A leucine near the start of the target's chain sits in a helix at the middle of this binding site, between an aspartate and a methionine. The target is a putative MerR family transcriptional regulator from the Terrabacteria group, possibly just one domain of it, and the binder was a 118-residue nanobody. All structures and outcomes described here came from computation, so they are predictions that no experiment has checked.

Target sequence: MSIQEVSDLMGISSYTLRYYEKIGLLSFVRRDAHGVRQFEPEDLLTLNTVRCLKETGMPLKEIKHYLTLIQEGMASA

Starting nanobody: QVQLQESGGGLVQPGGSLRLSCIASGRTDSIHVVGWFRQVPGKERTFVSGINWERGSTYYVNSVKGRFTISRDRAKNTVYLQMNSLKPEDTAVYYCAALLYGSPGTYWGQGTQVTVSS

In silico complex, binder last:
């Protein structure tokens, strides 16, 4: 999925999604060989979690730590 | 909390049609995005289609574009998947899933079997 397709489905502006990437909240999203972001469907689930945590006021550092733990937990399964 | 219940699965011949329903109950006022996933035994669940609850924006994976249509009826708290021109490769258990505002994580239904066979 492109960033625009994610924006349309999730109702999150492309500007906000690019901001999330700038501040490091989209580390789970891969880029293709041309450097274009390619969202996988499971990335939408993670993105919703990030959005919810940010809306509750969780500090950026803590959100990033949580994302690391989730990714490590999934890998150790 | 939201509870999801799928229905409308069954056995159909290739080229046939089915309409799946996903009825939501509980905290339905917080629904953000509803999607359909499907799973073949021994494989991971894969995304099929999604709809933004409030805006009505839709997305389809390429393998179902032009054949499947997702829609929602907010008054009935229901999401539909109209599946036309069904192929044997569409055979799977279909799950609906909801993302909520203000609650992290994903809420899943129990699934409905779709079998496309001659």
């Amino acid at each position: 999925m492109s960033i625009q397709e994610v924006s349309d489905l999730m109702g999150i502006s492309s500007y906000t999604l690019r901001y999330y990437e700038k501040i490091g909240l989209l580390s789970f999203v891969r880029r293709d060989a041309h450097g274009v972001r390619q969202f996988e469907p499971e990335d939408l689930l993670t993105l919703n979690t990030v959005r919810c945590l940010k809306e509750t006021g969780m500090p950026l550092k803590e959100i990033k730590h949580y994302l690391t733990l989730i990714q490590e937990g999934m890998a150790s399964a | 909390q939201v509870q999801l219940q799928e229905s409308g699965g069954g056995l159909v011949q290739p080229g046939g049609s089915l309409r799946l329903s996903c009825i939501a109950s509980g905290r339905t006022d917080s629904i953000h995005v509803v999607g359909w996933f499907r799973q073949v035994p021994g494989k991971e669940r894969t995304f099929v289609s999604g709809i933004n609850w409030e805006r009505g924006s839709t997305y389809y994976v390429n393998s179902v574009k032009g054949r499947f249509t997702i829609s929602r009826d907010r008054a009935k708290n229901t999401v539909y998947l109209q599946m036309n021109s069904l192929k044997p490769e569409d055979t799977a258990v279909y799950y609906c899933a909801a993302l909520l505002y203000g609650s992290p994580g994903t809420y899943w239904g129990q699934g409905t079997q779709v079998t496309v066979s001659s």

Residues are numbered sequentially along each chain, not by an antibody scheme. In the starting model, the nanobody's CDR1 and CDR2 lay mainly against target residues Asp8 to Gly11, while CDR3 reached along the helix carrying Leu45, Asn48, Thr49, Arg51 and Cys52. Each mutant was compared with its parent, the best design up to that point.

The first mutation was Val33→Thr, in CDR1, where the valine packed against the target's Leu9 and Met10. It was predicted to be neutral. Threonine kept the Leu9 contact but not the one with Met10, and the binder's His32 and Tyr101 lost contacts around the target's Asn48 and Arg51. The similar shape may have let it stand in, but the parent stayed.

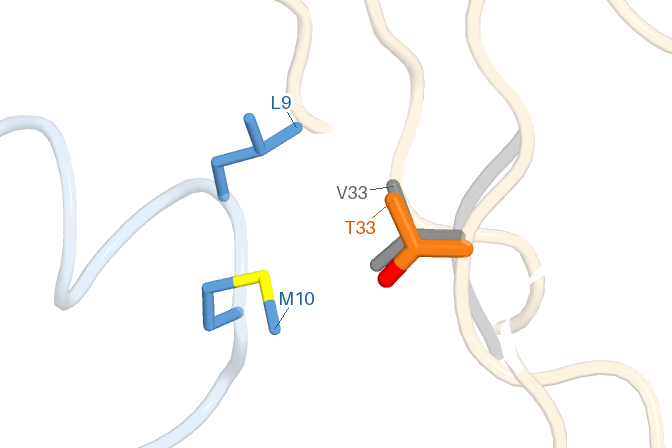
Val33→Thr beside target Leu9 and Met10, with the old side chain in gray, the new one in orange and the target's residues in blue. Only one of the repeated predictions is pictured each time, with dashes for its possible hydrogen bonds; the text follows the consensus of the predictions, so the two can differ.

Leu100→Met changed a CDR3 residue that only grazed the target's Asn48 and Cys52. The swap was predicted to be harmless and was not kept. Methionine brushed the same residues and Arg51, so neither side chain seemed to contribute much.

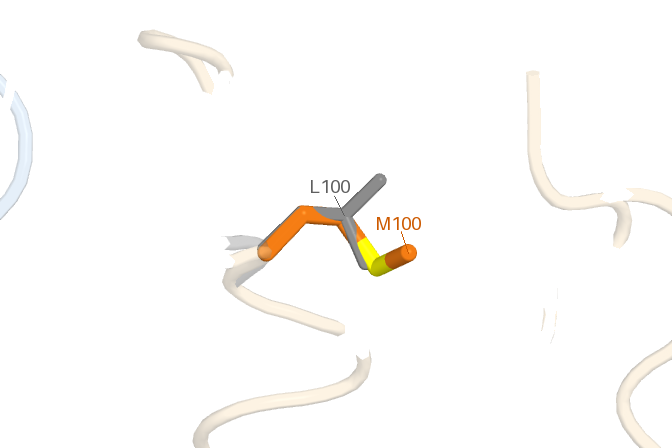
Leu100→Met, with no target residue close enough to be drawn.

In CDR2, Ser57→Lys replaced a serine that hydrogen-bonded to the backbone of target Asp8. Predicted binding was essentially unchanged, and the serine stayed. Lysine rested against Asp8 without forming a salt bridge, while the binder's Arg55 lost touch with target Gly11. Placing opposite charges close together did not guarantee that they would pair.

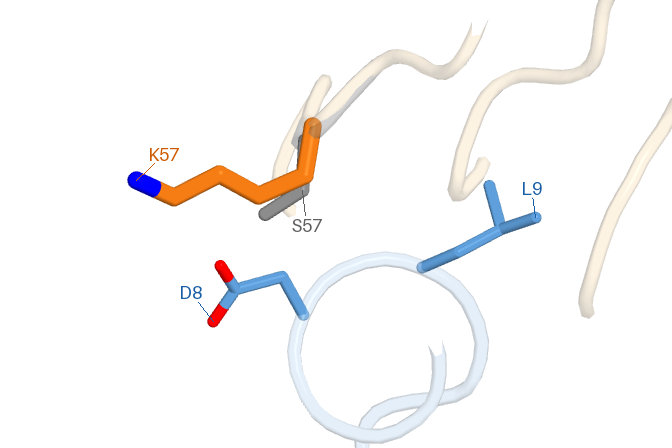
Ser57→Lys near target Asp8 and Leu9.

Tyr101→Phe removed the hydroxyl from a CDR3 ring that lay against the target's Arg51. This was predicted to be neutral, leaving the parent in place. Phenylalanine made the same contact, which suggested that the hydroxyl was dispensable.

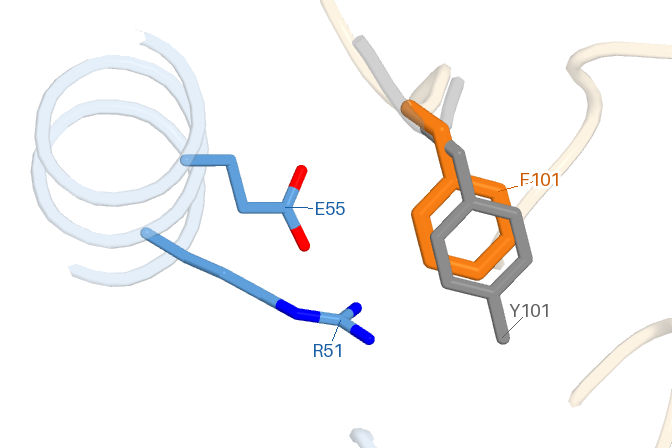
Tyr101→Phe with target Arg51 and Glu55.

Gly50→Trp put the largest side chain at a CDR2 position where glycine had made only glancing contact with target Leu9. It was predicted to strengthen binding greatly, and this mutant became the parent. The tryptophan packed against the target's Leu9, Leu44 and Leu45 and hydrogen-bonded to the backbone of Pro41. An indole suits such a spot, offering a broad nonpolar face to leucines and an NH to a carbonyl, and it probably filled space that glycine had left empty.

The surrounding contacts shifted too. The binder's Tyr59 reached target Pro41, Leu99 reached Leu44, and the backbone of Gly105 bonded to Thr49. Meanwhile, binder His32 lost its bond to Asn48, and Val33 drew back from Leu9 and Met10.

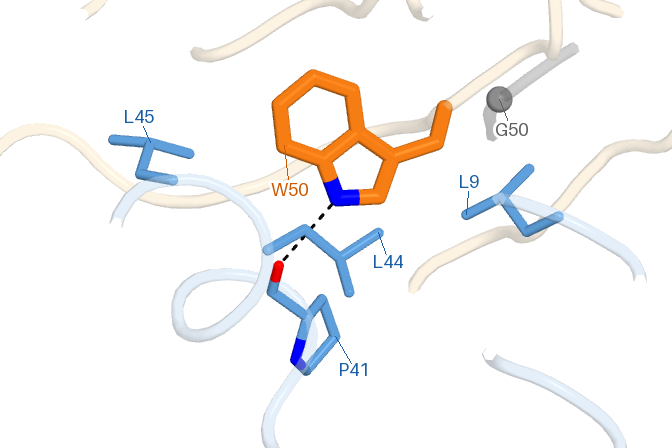
Gly50→Trp among target Leu9, Pro41, Leu44 and Leu45.

Gly105→Ser altered the CDR3 glycine whose backbone now bonded to target Thr49. The change was predicted to be harmless, though not helpful, and was dropped. Serine only skimmed Asn48, and binder Tyr101 left Arg51, but the backbones of binder Ser103 and Pro104 bonded to the target's Asn48 and Thr49, respectively. The loop apparently traded one set of contacts for a comparable one.

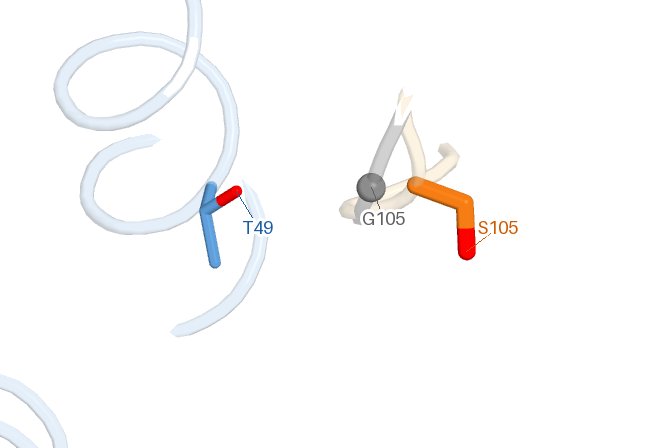
Gly105→Ser beside target Thr49.

Leu100→Asp introduced a charge at a position that, in this parent, hydrogen-bonded to target Asn48 through its backbone. It was predicted to be neutral, so leucine remained. Aspartate kept that bond. The backbones of binder Tyr101 and Pro104 gained bonds to the target's Arg51 and Thr49, while His32 and Gly105 lost theirs to the same residues. Together with the methionine mutant, this suggested that the side chain at position 100 mattered little.

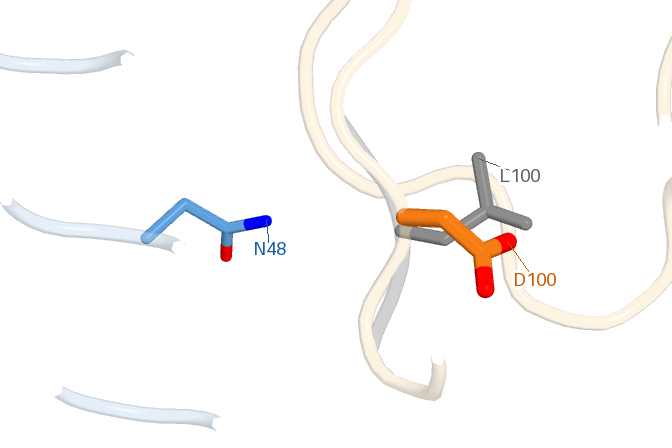
Leu100→Asp next to target Asn48.

Thr106→Val exchanged a hydroxyl for a methyl on a CDR3 residue that packed against target Leu45. The mutation was predicted to weaken binding and was discarded. Valine still touched Leu45, and the contacts offered no explanation for the loss.

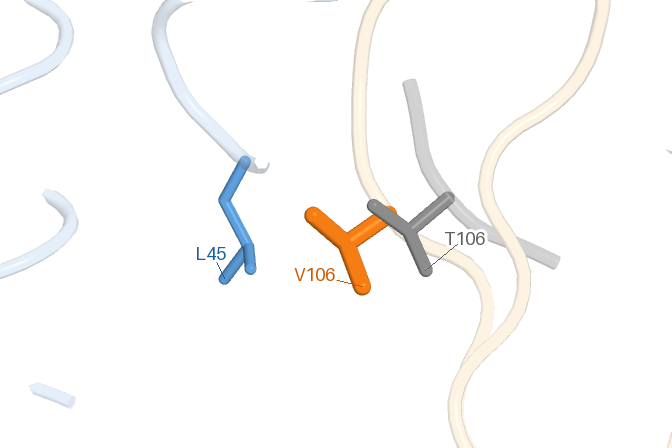
Thr106→Val beside target Leu45.

Pro104→Leu replaced a CDR3 proline resting on the target's Thr49 and Cys52. It was predicted to be deleterious, and the proline stayed. Leucine kept Thr49 but touched Leu53 in place of Cys52, and binder Gly105 lost its backbone bond to Thr49. Proline's rigid ring may have held the loop in a shape that fitted this helix.

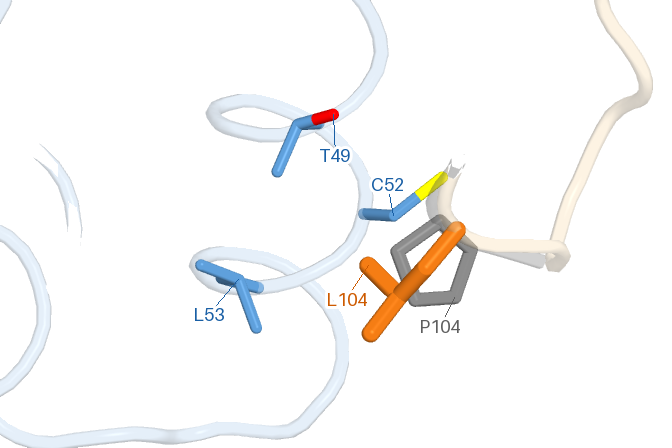
Pro104→Leu with target Thr49, Cys52 and Leu53.

Val33→Thr was then tried in the Trp50 parent, where the valine had only faint contact with target Leu9 and Met10. Here it was predicted to be beneficial, and it was carried forward. Threonine hydrogen-bonded to the backbone of Leu9. The binder's Arg55 formed a salt bridge with target Asp8, Ser57 packed against Asp8, and His32 regained its bond to Asn48 while losing one to the Met10 backbone.

The same mutation had thus fared differently in different parents. With Trp50 present, valine had little packing left to give up, and the hydroxyl was probably better placed to reach the target's backbone.

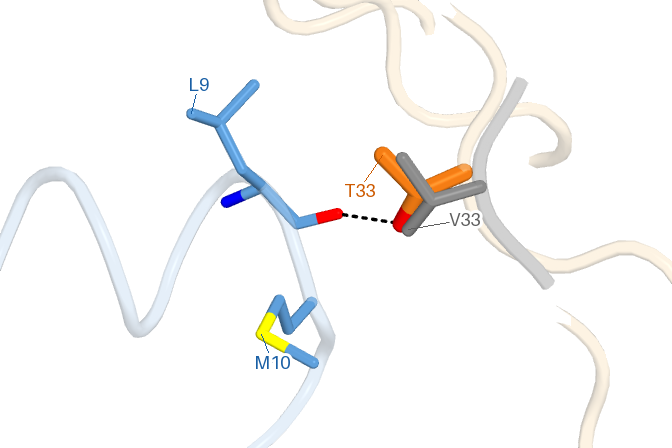
Val33→Thr in the Trp50 design, beside target Leu9 and Met10.

Thr33→Gly removed the side chain that had just bonded to the target's Leu9 backbone. This was predicted to be very harmful, and threonine was retained. Glycine made no lasting contact, Trp50 lost its bond to target Pro41, and both Arg55 and Ser57 let go of Asp8. New backbone bonds from binder Phe47 to Glu42 and from Ser103 to Asn48 did not compensate. A small branched side chain here likely helped to seat the neighboring CDR2.

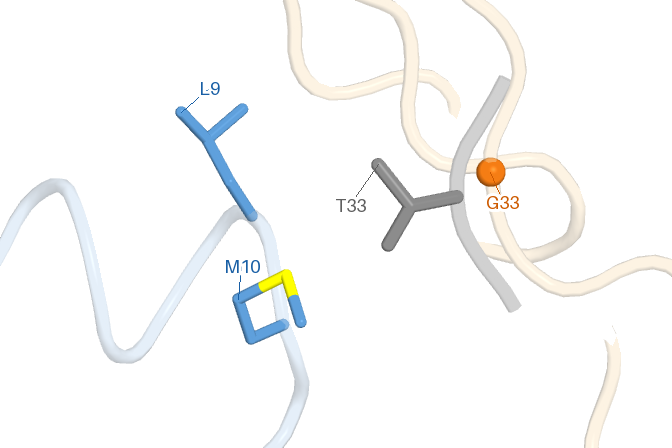
Thr33→Gly near target Leu9 and Met10.

Asn52→Asp changed a CDR2 residue that both packed against target Leu9 and hydrogen-bonded to its backbone. It was predicted to weaken binding severely and was rejected. The mutant could not be placed reliably on the target, so no new contacts could be read. Aspartate has nearly the same shape, but it lacks the amide NH2 that can donate to a carbonyl, and it may have been repelled by target Asp8.

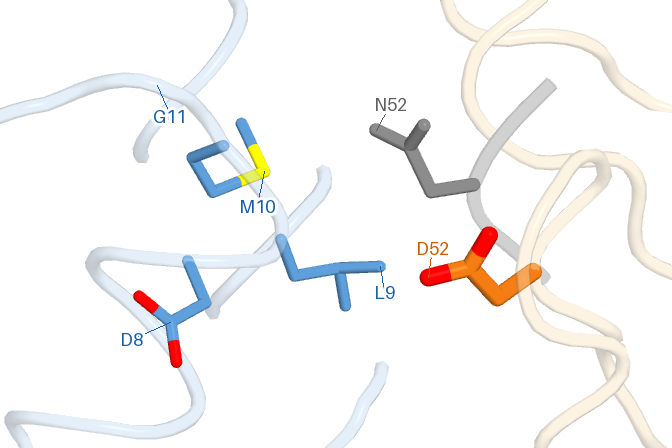
Asn52→Asp with target Asp8, Leu9, Met10 and Gly11.

Asn52→Arg put a long, positive side chain in place of the same contact with Leu9. This was predicted to be strongly deleterious, and the parent stood. Again no dependable binding arrangement emerged. Arginine can donate hydrogen bonds, so the position probably required a donor of the appropriate size.

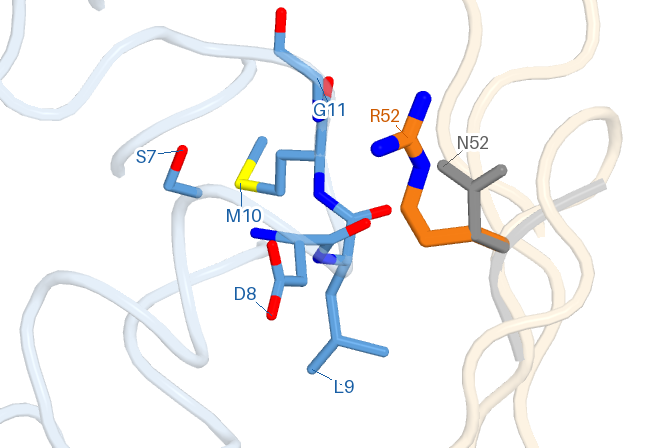
Asn52→Arg, laid onto the parent's pose, with target Ser7, Asp8, Leu9, Met10 and Gly11.

Leu99→Asn made a CDR3 residue polar where it had packed against the target's Leu44 and Asn48. The mutation was predicted to be very harmful and was not kept. Asparagine held on to Asn48 but lost Leu44. Binder Thr33 lost its bond to Leu9, Arg55 its salt bridge and His32 its bond to Asn48, although His32 and Ser57 found other contacts along target residues 8 to 10. An amide was probably a poor substitute in the nonpolar cluster that Leu99 shared with Trp50.

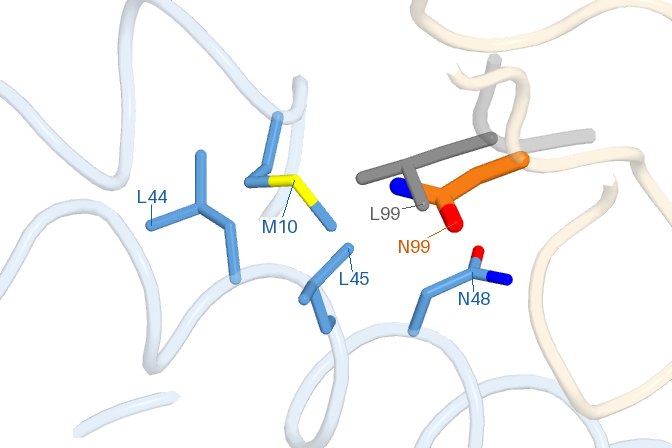
Leu99→Asn among target Met10, Leu44, Leu45 and Asn48.

His32→Asn replaced a CDR1 histidine that hydrogen-bonded to the target's Asn48 and Arg51 and also leaned on Arg51. It was predicted to be helpful, and the mutant became the parent. Asparagine gave up those contacts and bonded to the Met10 backbone, while binder Leu99 gained packing against Met10. The smaller side chain may have let the binder settle more closely there.

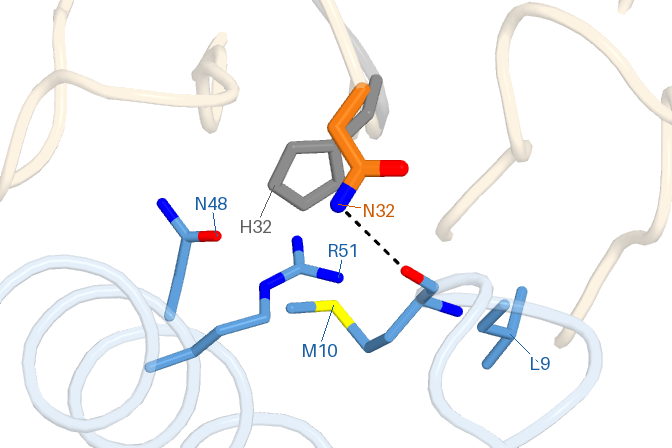
His32→Asn with target Leu9, Met10, Asn48 and Arg51.

Asn52→Tyr brought an aromatic ring to the position where asparagine bonded to and packed against target Leu9. It was predicted to weaken binding sharply, so asparagine stayed. The model found no convincing placement for this mutant. All the replacements at this position were consistent with a tight spot needing a compact, neutral hydrogen-bond donor.

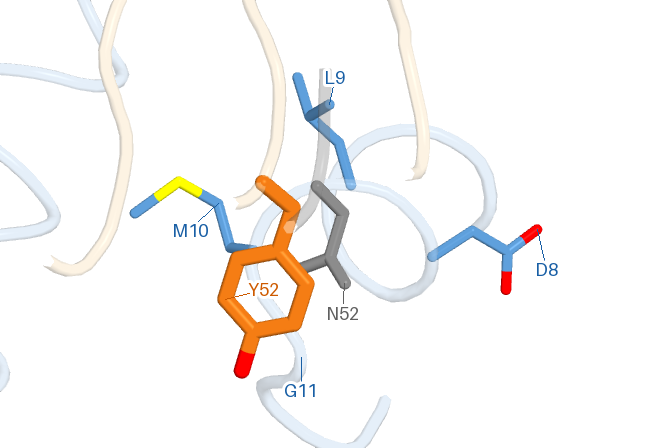
Asn52→Tyr with target Asp8, Leu9, Met10 and Gly11.

The best design overall carried His32→Asn + Val33→Thr + Gly50→Trp. It was predicted to bind far better than the starting nanobody, and its interface was modelled with confidence.

Final nanobody: QVQLQESGGGLVQPGGSLRLSCIASGRTDSINTVGWFRQVPGKERTFVSWINWERGSTYYVNSVKGRFTISRDRAKNTVYLQMNSLKPEDTAVYYCAALLYGSPGTYWGQGTQVTVSS

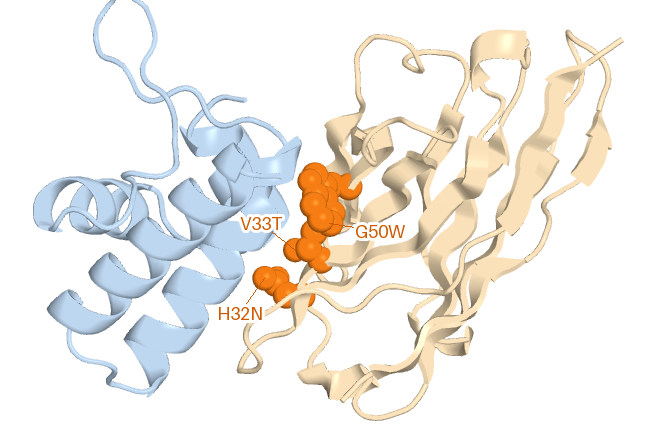
The whole final complex, with the target in pale blue, the binder in pale orange and the side chains that differ from the start as orange spheres.

For this target, the predictions favor a large aromatic at binder position 50 and a nonpolar residue such as leucine at 99, together covering the target's Leu9, Met10, Leu44 and Leu45. Beside that core they favor small, neutral polar side chains that bond to the target's backbone: Asn32 to Met10, and Thr33 and Asn52 to Leu9, with Thr33 paying off only alongside Trp50. Binder Arg55 paired with target Asp8, and Phe37, Phe47, Tyr59 and Trp108 added packing, though none of these was tested by mutation.

In CDR3, the predictions favor keeping Pro104 and Thr106, while positions 100, 101 and 105, like 57 in CDR2, tolerated the substitutions tried. They argue most strongly against stripping the side chain from position 33, making 99 polar, or putting charge or bulk at 52.